# Side-chain swaps in a nanobody against a putative NrdI-like protein

The target is a putative NrdI-like protein from Weissella.

Target sequence: MKVRLLYTSISGNTRSFVNHLVTYATERDDLTFEAVEISDASFDQDETAPFFAFVPTYLDGGNGIDNGVKEIMTNALADQISYGDNRQHLLGIVGSGNKNFNAQYILTARRYAVAFQAPVIASYELRGTPRDIETVYAAISQRLLEAGYQ

Starting nanobody, numbered sequentially along the chain: QVQLVESGGGLVQAGGSLRLSCAASGRTDSIKYMGWFRQAPGKEREIVGAIEVDLRVTYYADSVRGRVTISRDYAQNTVYLQMNSLKPEDTAVYYCAAHTGVLSSFLDLGSEADYWGQGTQVTVSS

In silico complex, binder last:
Amino acid sequence: MKVRLLYTSISGNTRSFVNHLVTYATERDDLTFEAVEISDASFDQDETAPFFAFVPTYLDGGNGIDNGVKEIMTNALADQISYGDNRQHLLGIVGSGNKNFNAQYILTARRYAVAFQAPVIASYELRGTPRDIETVYAAISQRLLEAGYQ
Amino acid sequence: QVQLVESGGGLVQAGGSLRLSCAASGRTDSIKYMGWFRQAPGKEREIVGAIEVDLRVTYYADSVRGRVTISRDYAQNTVYLQMNSLKPEDTAVYYCAAHTGVLSSFLDLGSEADYWGQGTQVTVSS
């Protein structure tokens, strides 16, 4: 089954994680992932098959409790999800962040979940670990089953 | 602090159109959500629609879906509510709201909003 992974990457951490996830999937002969990096240079494109969004959270300032935080983000990924009927095919969001930000952990992914009415199905910190790869793969597999794919 | 000022209300005939404006001033860079609410005489205040300002994603209540559009002018920090095909049932005081935190749903904006405008009257005659 072919599944698209749409992502944006500010520092390269998300790109690294997604590339490792794609490699992991090829070894299992079950899901085939197609990774698509979305940037300001990307053209709007129709998504007609199930896809997942990988949303990094980058914060400038904040103590993770009650002070203002400045999110560093681009609009490109949100614009792509909003394009045409694409949001109807968004099955879930994978968030990345840093748990040192406490209540602000994966803030940007949480905002995507509200905006697009899609669940955050998994999260990981920074570049992720091999266990994070396994966990995210399982979460995607489970979400596809819940949505009636397989 | 944030101040919200609504304008553009008035009297309009059924089937007509009206555009409301909500100008935000002050420390507006922390605003994550803005929305429109209305309250008719004898009824509870209800959401009309909202926008996630940085992601530019809108939500509309079922009672107005297809008849209203929310848009934002980032240069003027202004959010608009375009209302078309107006009905007498749309008669209400319309309020602008803004929130600086994260919501669990657009529907929570009404209970969580940090700032409210004073409201503008819309009257739709038959």

All structures and binding effects described here are computed, and none has been measured.

## Step 1: S30->I/S105->N/G110->E

How does the starting binder fare with one swap in CDR1 and two in CDR3?

Prediction: It ranks better and becomes the working design. S30 has no stable contact, whereas I30 rests against the target's loop at G68 and V69. N105 only grazes target V114, as serine does, and position 110 stays out of contact. Binder K32 gains bonds to the target's V69 backbone and E71, though binder F106 loses its packing against target A115. The isoleucine plausibly helps, but no swap is tested alone.

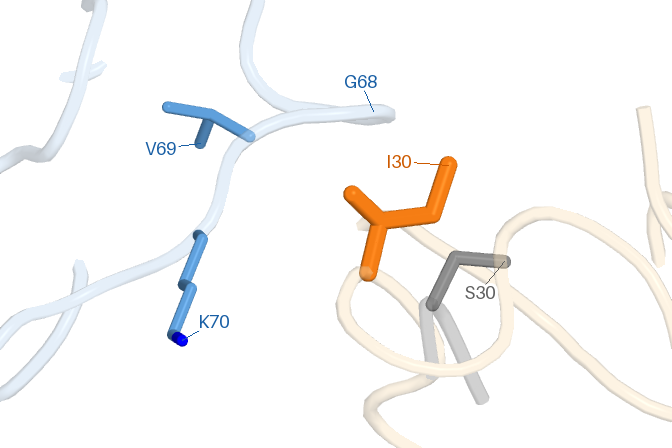
S30->I beside target G68, V69 and K70, with the old side chain gray, the new one orange and target residues blue. In every panel, a dashed line is a polar contact in that particular model; only those that persist from model to model count as bonds in the text.

## Step 2: K32->H/G101->N/S104->E

What follows from histidine in CDR1 and two polar swaps in CDR3?

Prediction: Predicted affinity falls, so the working design stays. H32 hydrogen-bonds to target E71 and R111 but lacks lysine's salt bridge to E71 and bond to the V69 backbone. N101 loses a faint contact with target N67, and position 104 still skims target V114. Binder I30 also loses its packing. A looser hold on the target loop may explain the combined result.

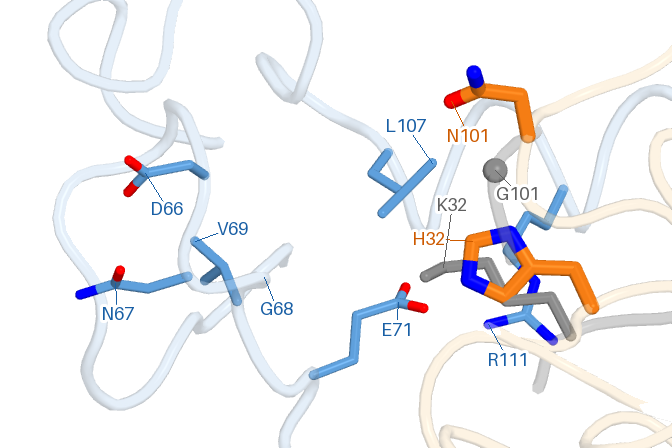
K32->H/G101->N near target N67, V69, E71 and R111.

## Step 3: L103->F

How does an aromatic ring compare with leucine in CDR3?

Prediction: The variant ranks far worse and is dropped. F103 presses against target V114, which leucine only brushes, but binder I30 and K32 both lose contacts with target V69. The rigid ring may shift the binder, gaining contact in one place at the expense of another.

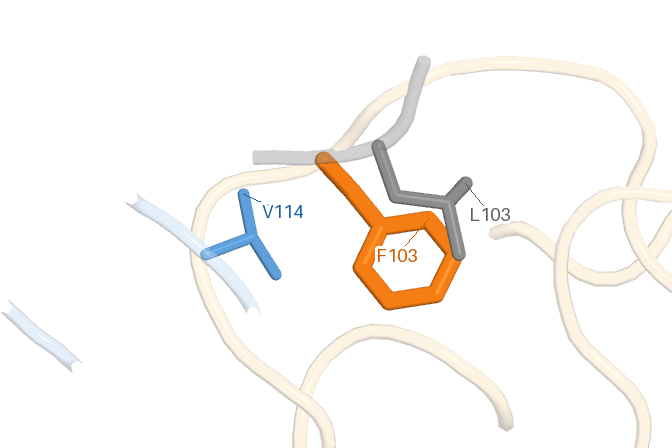
L103->F beside target V114.

## Step 4: L103->M

What about methionine at the same position?

Prediction: The ranking is about the same, and L103 stays. Like leucine, methionine makes only slight contact with target V114. Elsewhere, extra packing against target V114 and A115 comes with loss of the salt bridge from binder K32 to target E71. A flexible chain of similar size seems easier to accommodate than a ring.

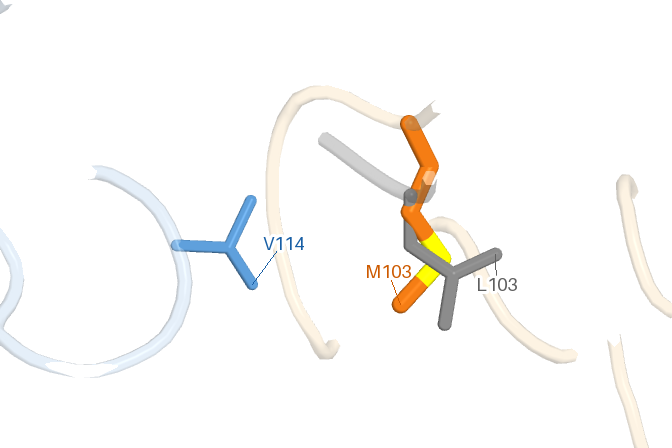
L103->M beside target V114.

## Step 5: D54->W

What happens when a CDR2 aspartate becomes tryptophan?

Prediction: The binder is predicted to bind much more weakly, so D54 stays. Tryptophan lies along target M73, T74 and N75 and keeps the backbone hydrogen bond to N75, but it cannot form aspartate's salt bridge with target R111. Binder K32 also loses its bridge to target E71. The added surface apparently cannot replace these charge pairs.

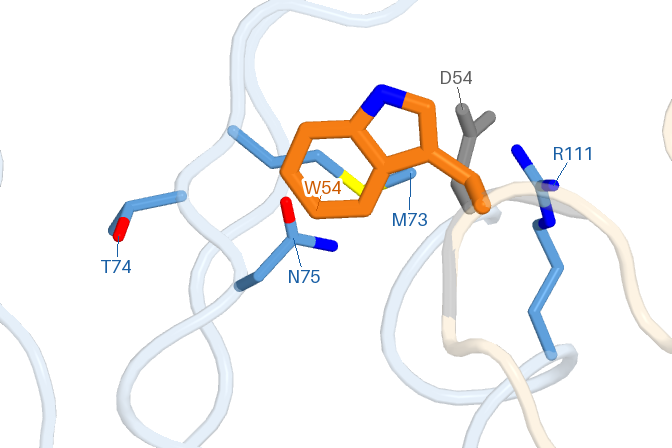
D54->W among target M73, T74, N75 and R111.

## Step 6: L55->H

How does histidine compare with leucine in CDR2?

Prediction: It ranks far worse and is discarded. L55 nestles against target A78, R111 and Y112, while the variant cannot be placed reliably on the target. A polar ring probably suits this largely nonpolar spot poorly.

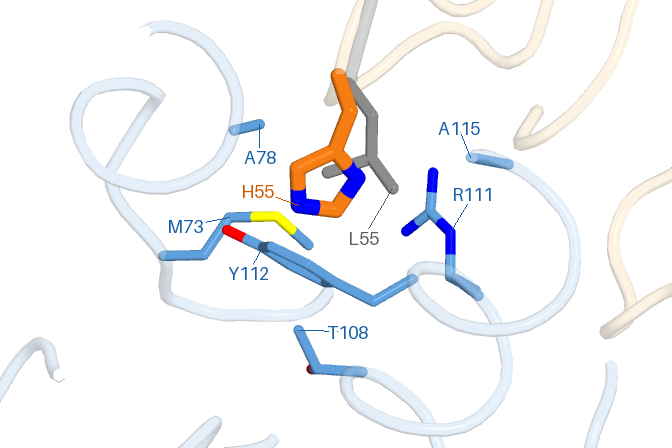
L55->H, laid onto the earlier design's pose, near target A78, R111 and Y112.

## Step 7: K32->N/V102->D/F106->W

What is the joint effect of these swaps in CDR1 and CDR3?

Prediction: Predicted affinity falls sharply, and none is kept. The variant has no dependable docked structure. Asparagine lacks the charge that pairs K32 with target E71, and aspartate puts a charge where V102 leans on target L107, R110 and R111. Tryptophan adds bulk near target V114 and A115. Any of the three could contribute.

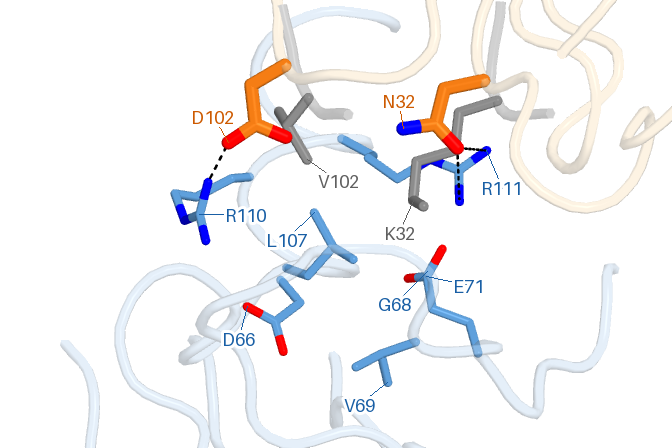
K32->N/V102->D near target V69, E71, L107, R110 and R111.

## Step 8: R56->Y

What does tyrosine do in place of a CDR2 arginine?

Prediction: The predicted effect is strongly negative, so R56 stays. Arginine lies against target N75 and hydrogen-bonds to it, whereas the variant's placement is uncertain. A stiff ring may be unable to follow the path of arginine's long, flexible chain.

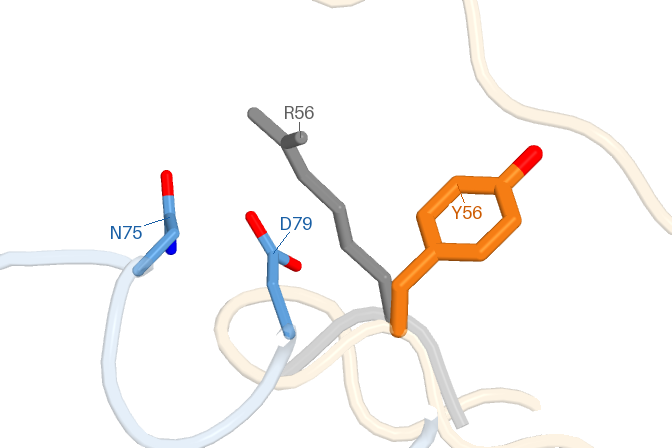
R56->Y, laid onto the earlier design's pose, near target N75 and D79.

## Step 9: T100->S

What comes of removing one methyl group in CDR3?

Prediction: The variant is predicted to bind worse and is set aside. T100 lightly touches target N67 and G68, and serine makes no lasting contact. Binder I30 loses its contact with target V69, and binder K32 its bridge to target E71. Threonine's branch may help steady the binder against this loop.

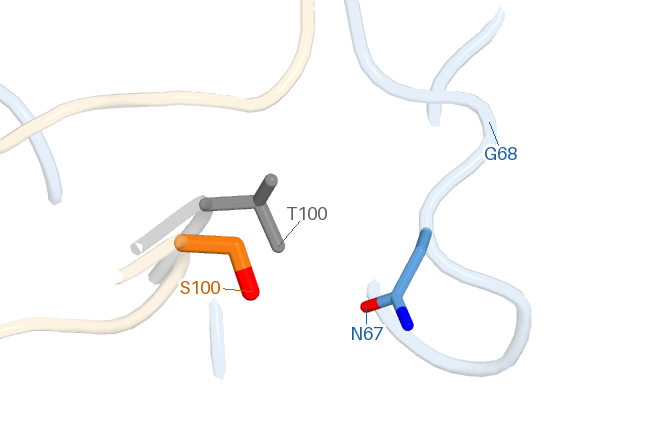
T100->S beside target N67 and G68.

## Step 10: E52->D

What happens when a CDR2 acid is shortened by one carbon?

Prediction: Predicted affinity rises, and D52 enters the working design. Both acids form a salt bridge with target R111. With aspartate, binder K32 adds a backbone hydrogen bond to R111 and binder F106 settles against target V114 and A115, although binder R56 loses its hydrogen bond to target N75. The shorter chain may allow a closer fit while preserving the charge pair.

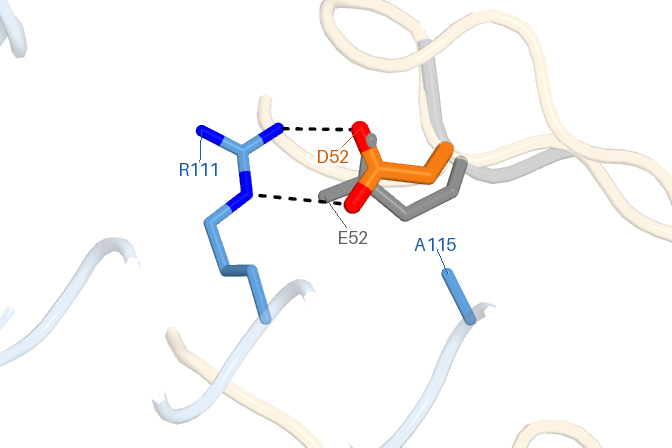
E52->D near target R111 and A115.

## Step 11: V57->W

How does a much larger hydrophobic residue fare in CDR2?

Prediction: It ranks far worse, and V57 stays. Tryptophan keeps valine's contacts with target A115 and F116, reaches S82 and R87, and hydrogen-bonds to the A115 backbone. Binder F106, however, loses contact with A115. Crowding is possible, but the contacts do not explain so large a drop.

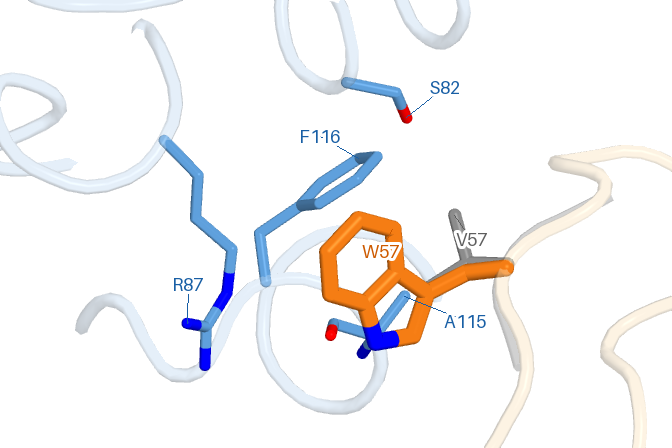
V57->W among target S82, R87, A115 and F116.

## Step 12: V57->H

What about histidine at this position?

Prediction: This variant is predicted to bind far worse and is also dropped. Valine's fit against target A115 and F116 gives way to a complex that cannot be modelled with confidence. Together with tryptophan, this suggests that the site prefers a compact aliphatic residue to a ring.

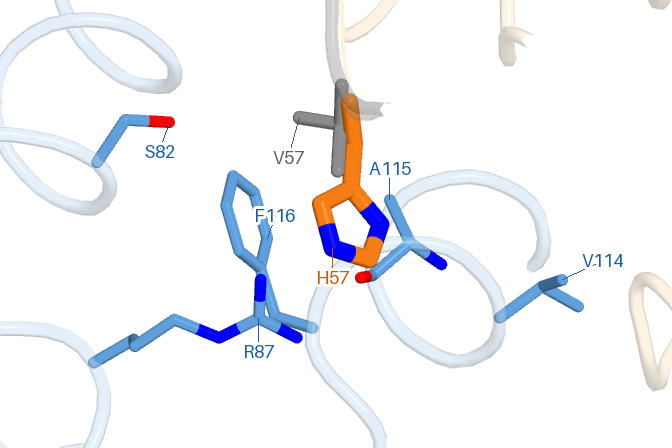
V57->H, laid onto the earlier design's pose, near target A115 and F116.

## Step 13: S104->R

What does a long, positive side chain do here in CDR3?

Prediction: Predicted affinity is essentially unchanged, so S104 stays. Both residues merely graze target V114. Binder R56 regains its hydrogen bond to target N75, while binder K32 loses one to the backbone of target N67. The new charge finds no partner, consistent with a peripheral position.

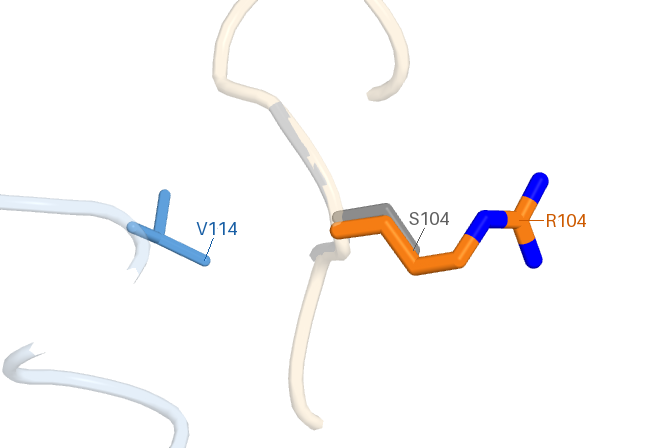
S104->R beside target V114.

## Step 14: K32->I/F106->Y/L107->K

How do isoleucine in CDR1 and tyrosine and lysine in CDR3 fare together?

Prediction: The binder is predicted to bind more weakly, and the working design stands. I32 still touches target R111 but cannot make lysine's hydrogen bonds to the backbone of target N67 and V69. Y106 keeps contact with target A115 and loses V114, while binder position 107 makes no stable contact either way. The lost bonds are a plausible cause, though the swaps are not separated.

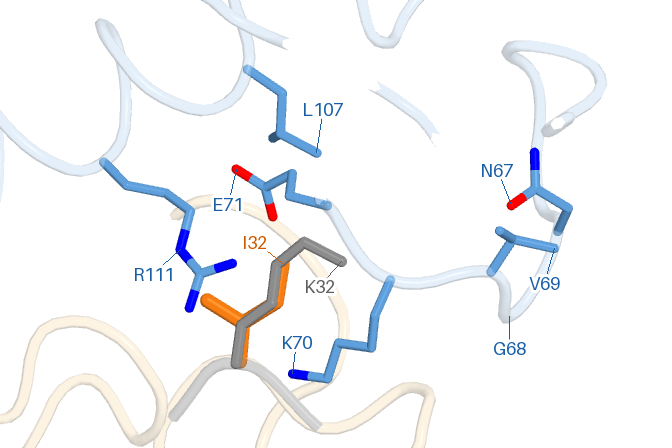
K32->I near target N67, V69, E71 and R111.

## Step 15: D29->Q/R56->Y/N105->I

What results from one swap in each CDR?

Prediction: The combination ranks far worse and is discarded. Q29 loses aspartate's slight contact with target K70, Y56 loses arginine's contact with target N75, and position 105 still skims target V114. R56->Y is the leading suspect, since it ranks far worse alone on the earlier working design in step 8.

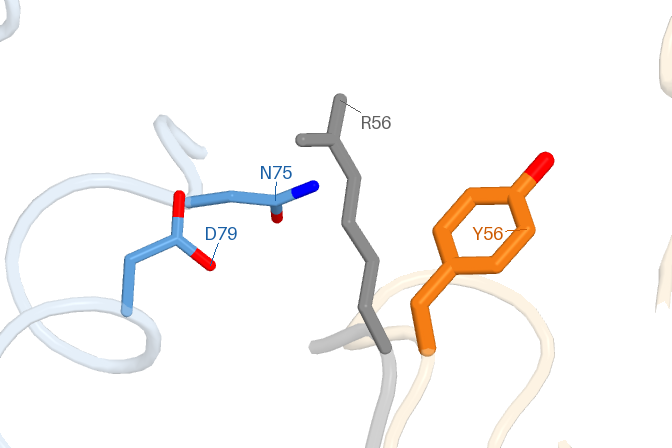
R56->Y near target N75 and D79.

## Step 16: F106->P

What happens when proline replaces a CDR3 phenylalanine?

Prediction: The predicted effect is about neutral, and F106 stays. Proline keeps the contact with target V114 but loses A115. Among other shifts, binder T100 gains hydrogen bonds to the backbone of target G68, and binder K32 loses its bond to target N67. These changes may offset one another, so the aromatic ring appears dispensable.

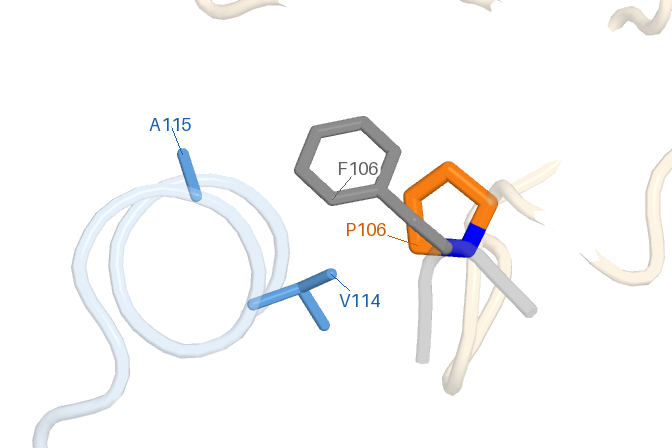
F106->P beside target V114 and A115.

## Step 17: V102->G

What follows from removing a CDR3 side chain altogether?

Prediction: The binder is predicted to bind more tightly, and G102 joins the working design. Valine sits against target L107, R110 and R111, whereas glycine only brushes the first two. Binder T100 gains a backbone-to-backbone hydrogen bond with target G68, and binder K32 lies against target E71 while losing its bond to N67. Less bulk or greater flexibility may let CDR3 settle against the target loop.

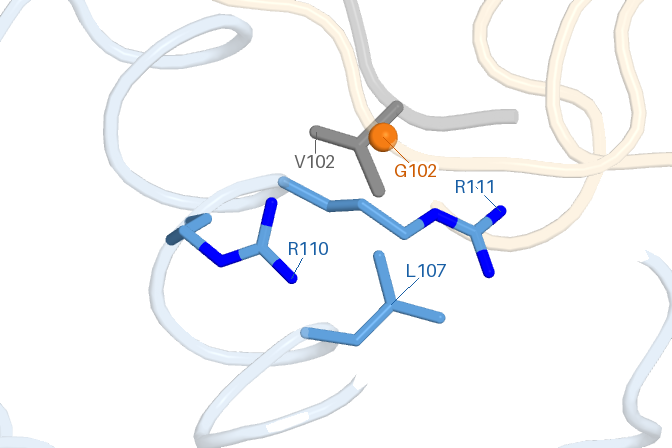
V102->G near target L107, R110 and R111.

## Step 18: D52->N/T100->I/N105->H

How does the binder fare with an amide in CDR2 and two swaps in CDR3?

Prediction: Predicted affinity falls steeply, so the working design is retained. No reliable arrangement of the complex emerges. N52 lacks the charge for a salt bridge with target R111, I100 changes the residue whose backbone bonds to target G68, and H105 puts a ring near target V114. The lost charge is a likely contributor, but it is not tested alone.

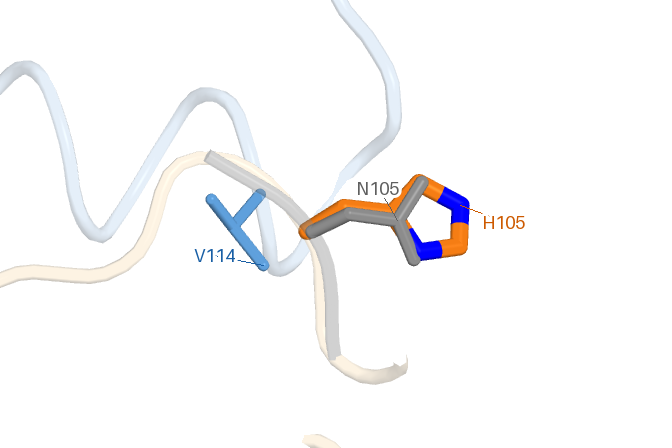
N105->H, laid onto the earlier design's pose, beside target V114.

## What this target wants from a binder

The best design carries S30->I/E52->D/V102->G/S105->N/G110->E. It ranks far better than the start, and its interface is modelled with confidence.

Final sequence: QVQLVESGGGLVQAGGSLRLSCAASGRTDIIKYMGWFRQAPGKEREIVGAIDVDLRVTYYADSVRGRVTISRDYAQNTVYLQMNSLKPEDTAVYYCAAHTGGLSNFLDLESEADYWGQGTQVTVSS

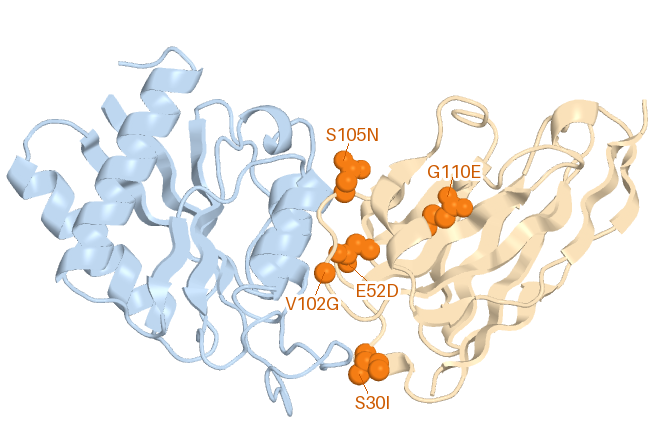
The whole final complex, with the target pale blue, the binder pale orange and side chains that differ from the start as orange spheres.

The predictions favor two acids paired with target R111, at binder positions 52 and 54, with aspartate preferred to glutamate at 52. On the neighboring helical surface they favor aliphatic residues: binder L55 against target A78 and Y112, and binder V57 against target A115 and F116. Arginine is preferred to tyrosine at binder position 56.

The target loop from G68 to E71 is held by binder I30, K32 and T100. Lysine supplies both a backbone-directed hydrogen bond and a salt bridge, although its replacements are only tested alongside other swaps. Glycine is favored over valine at binder position 102, while 104 tolerates arginine and 106 tolerates proline.

The predictions argue against removing the charges that face target R111, trimming binder T100 to serine, or placing rings at binder positions 54 to 57 and 103, even where a ring adds contact.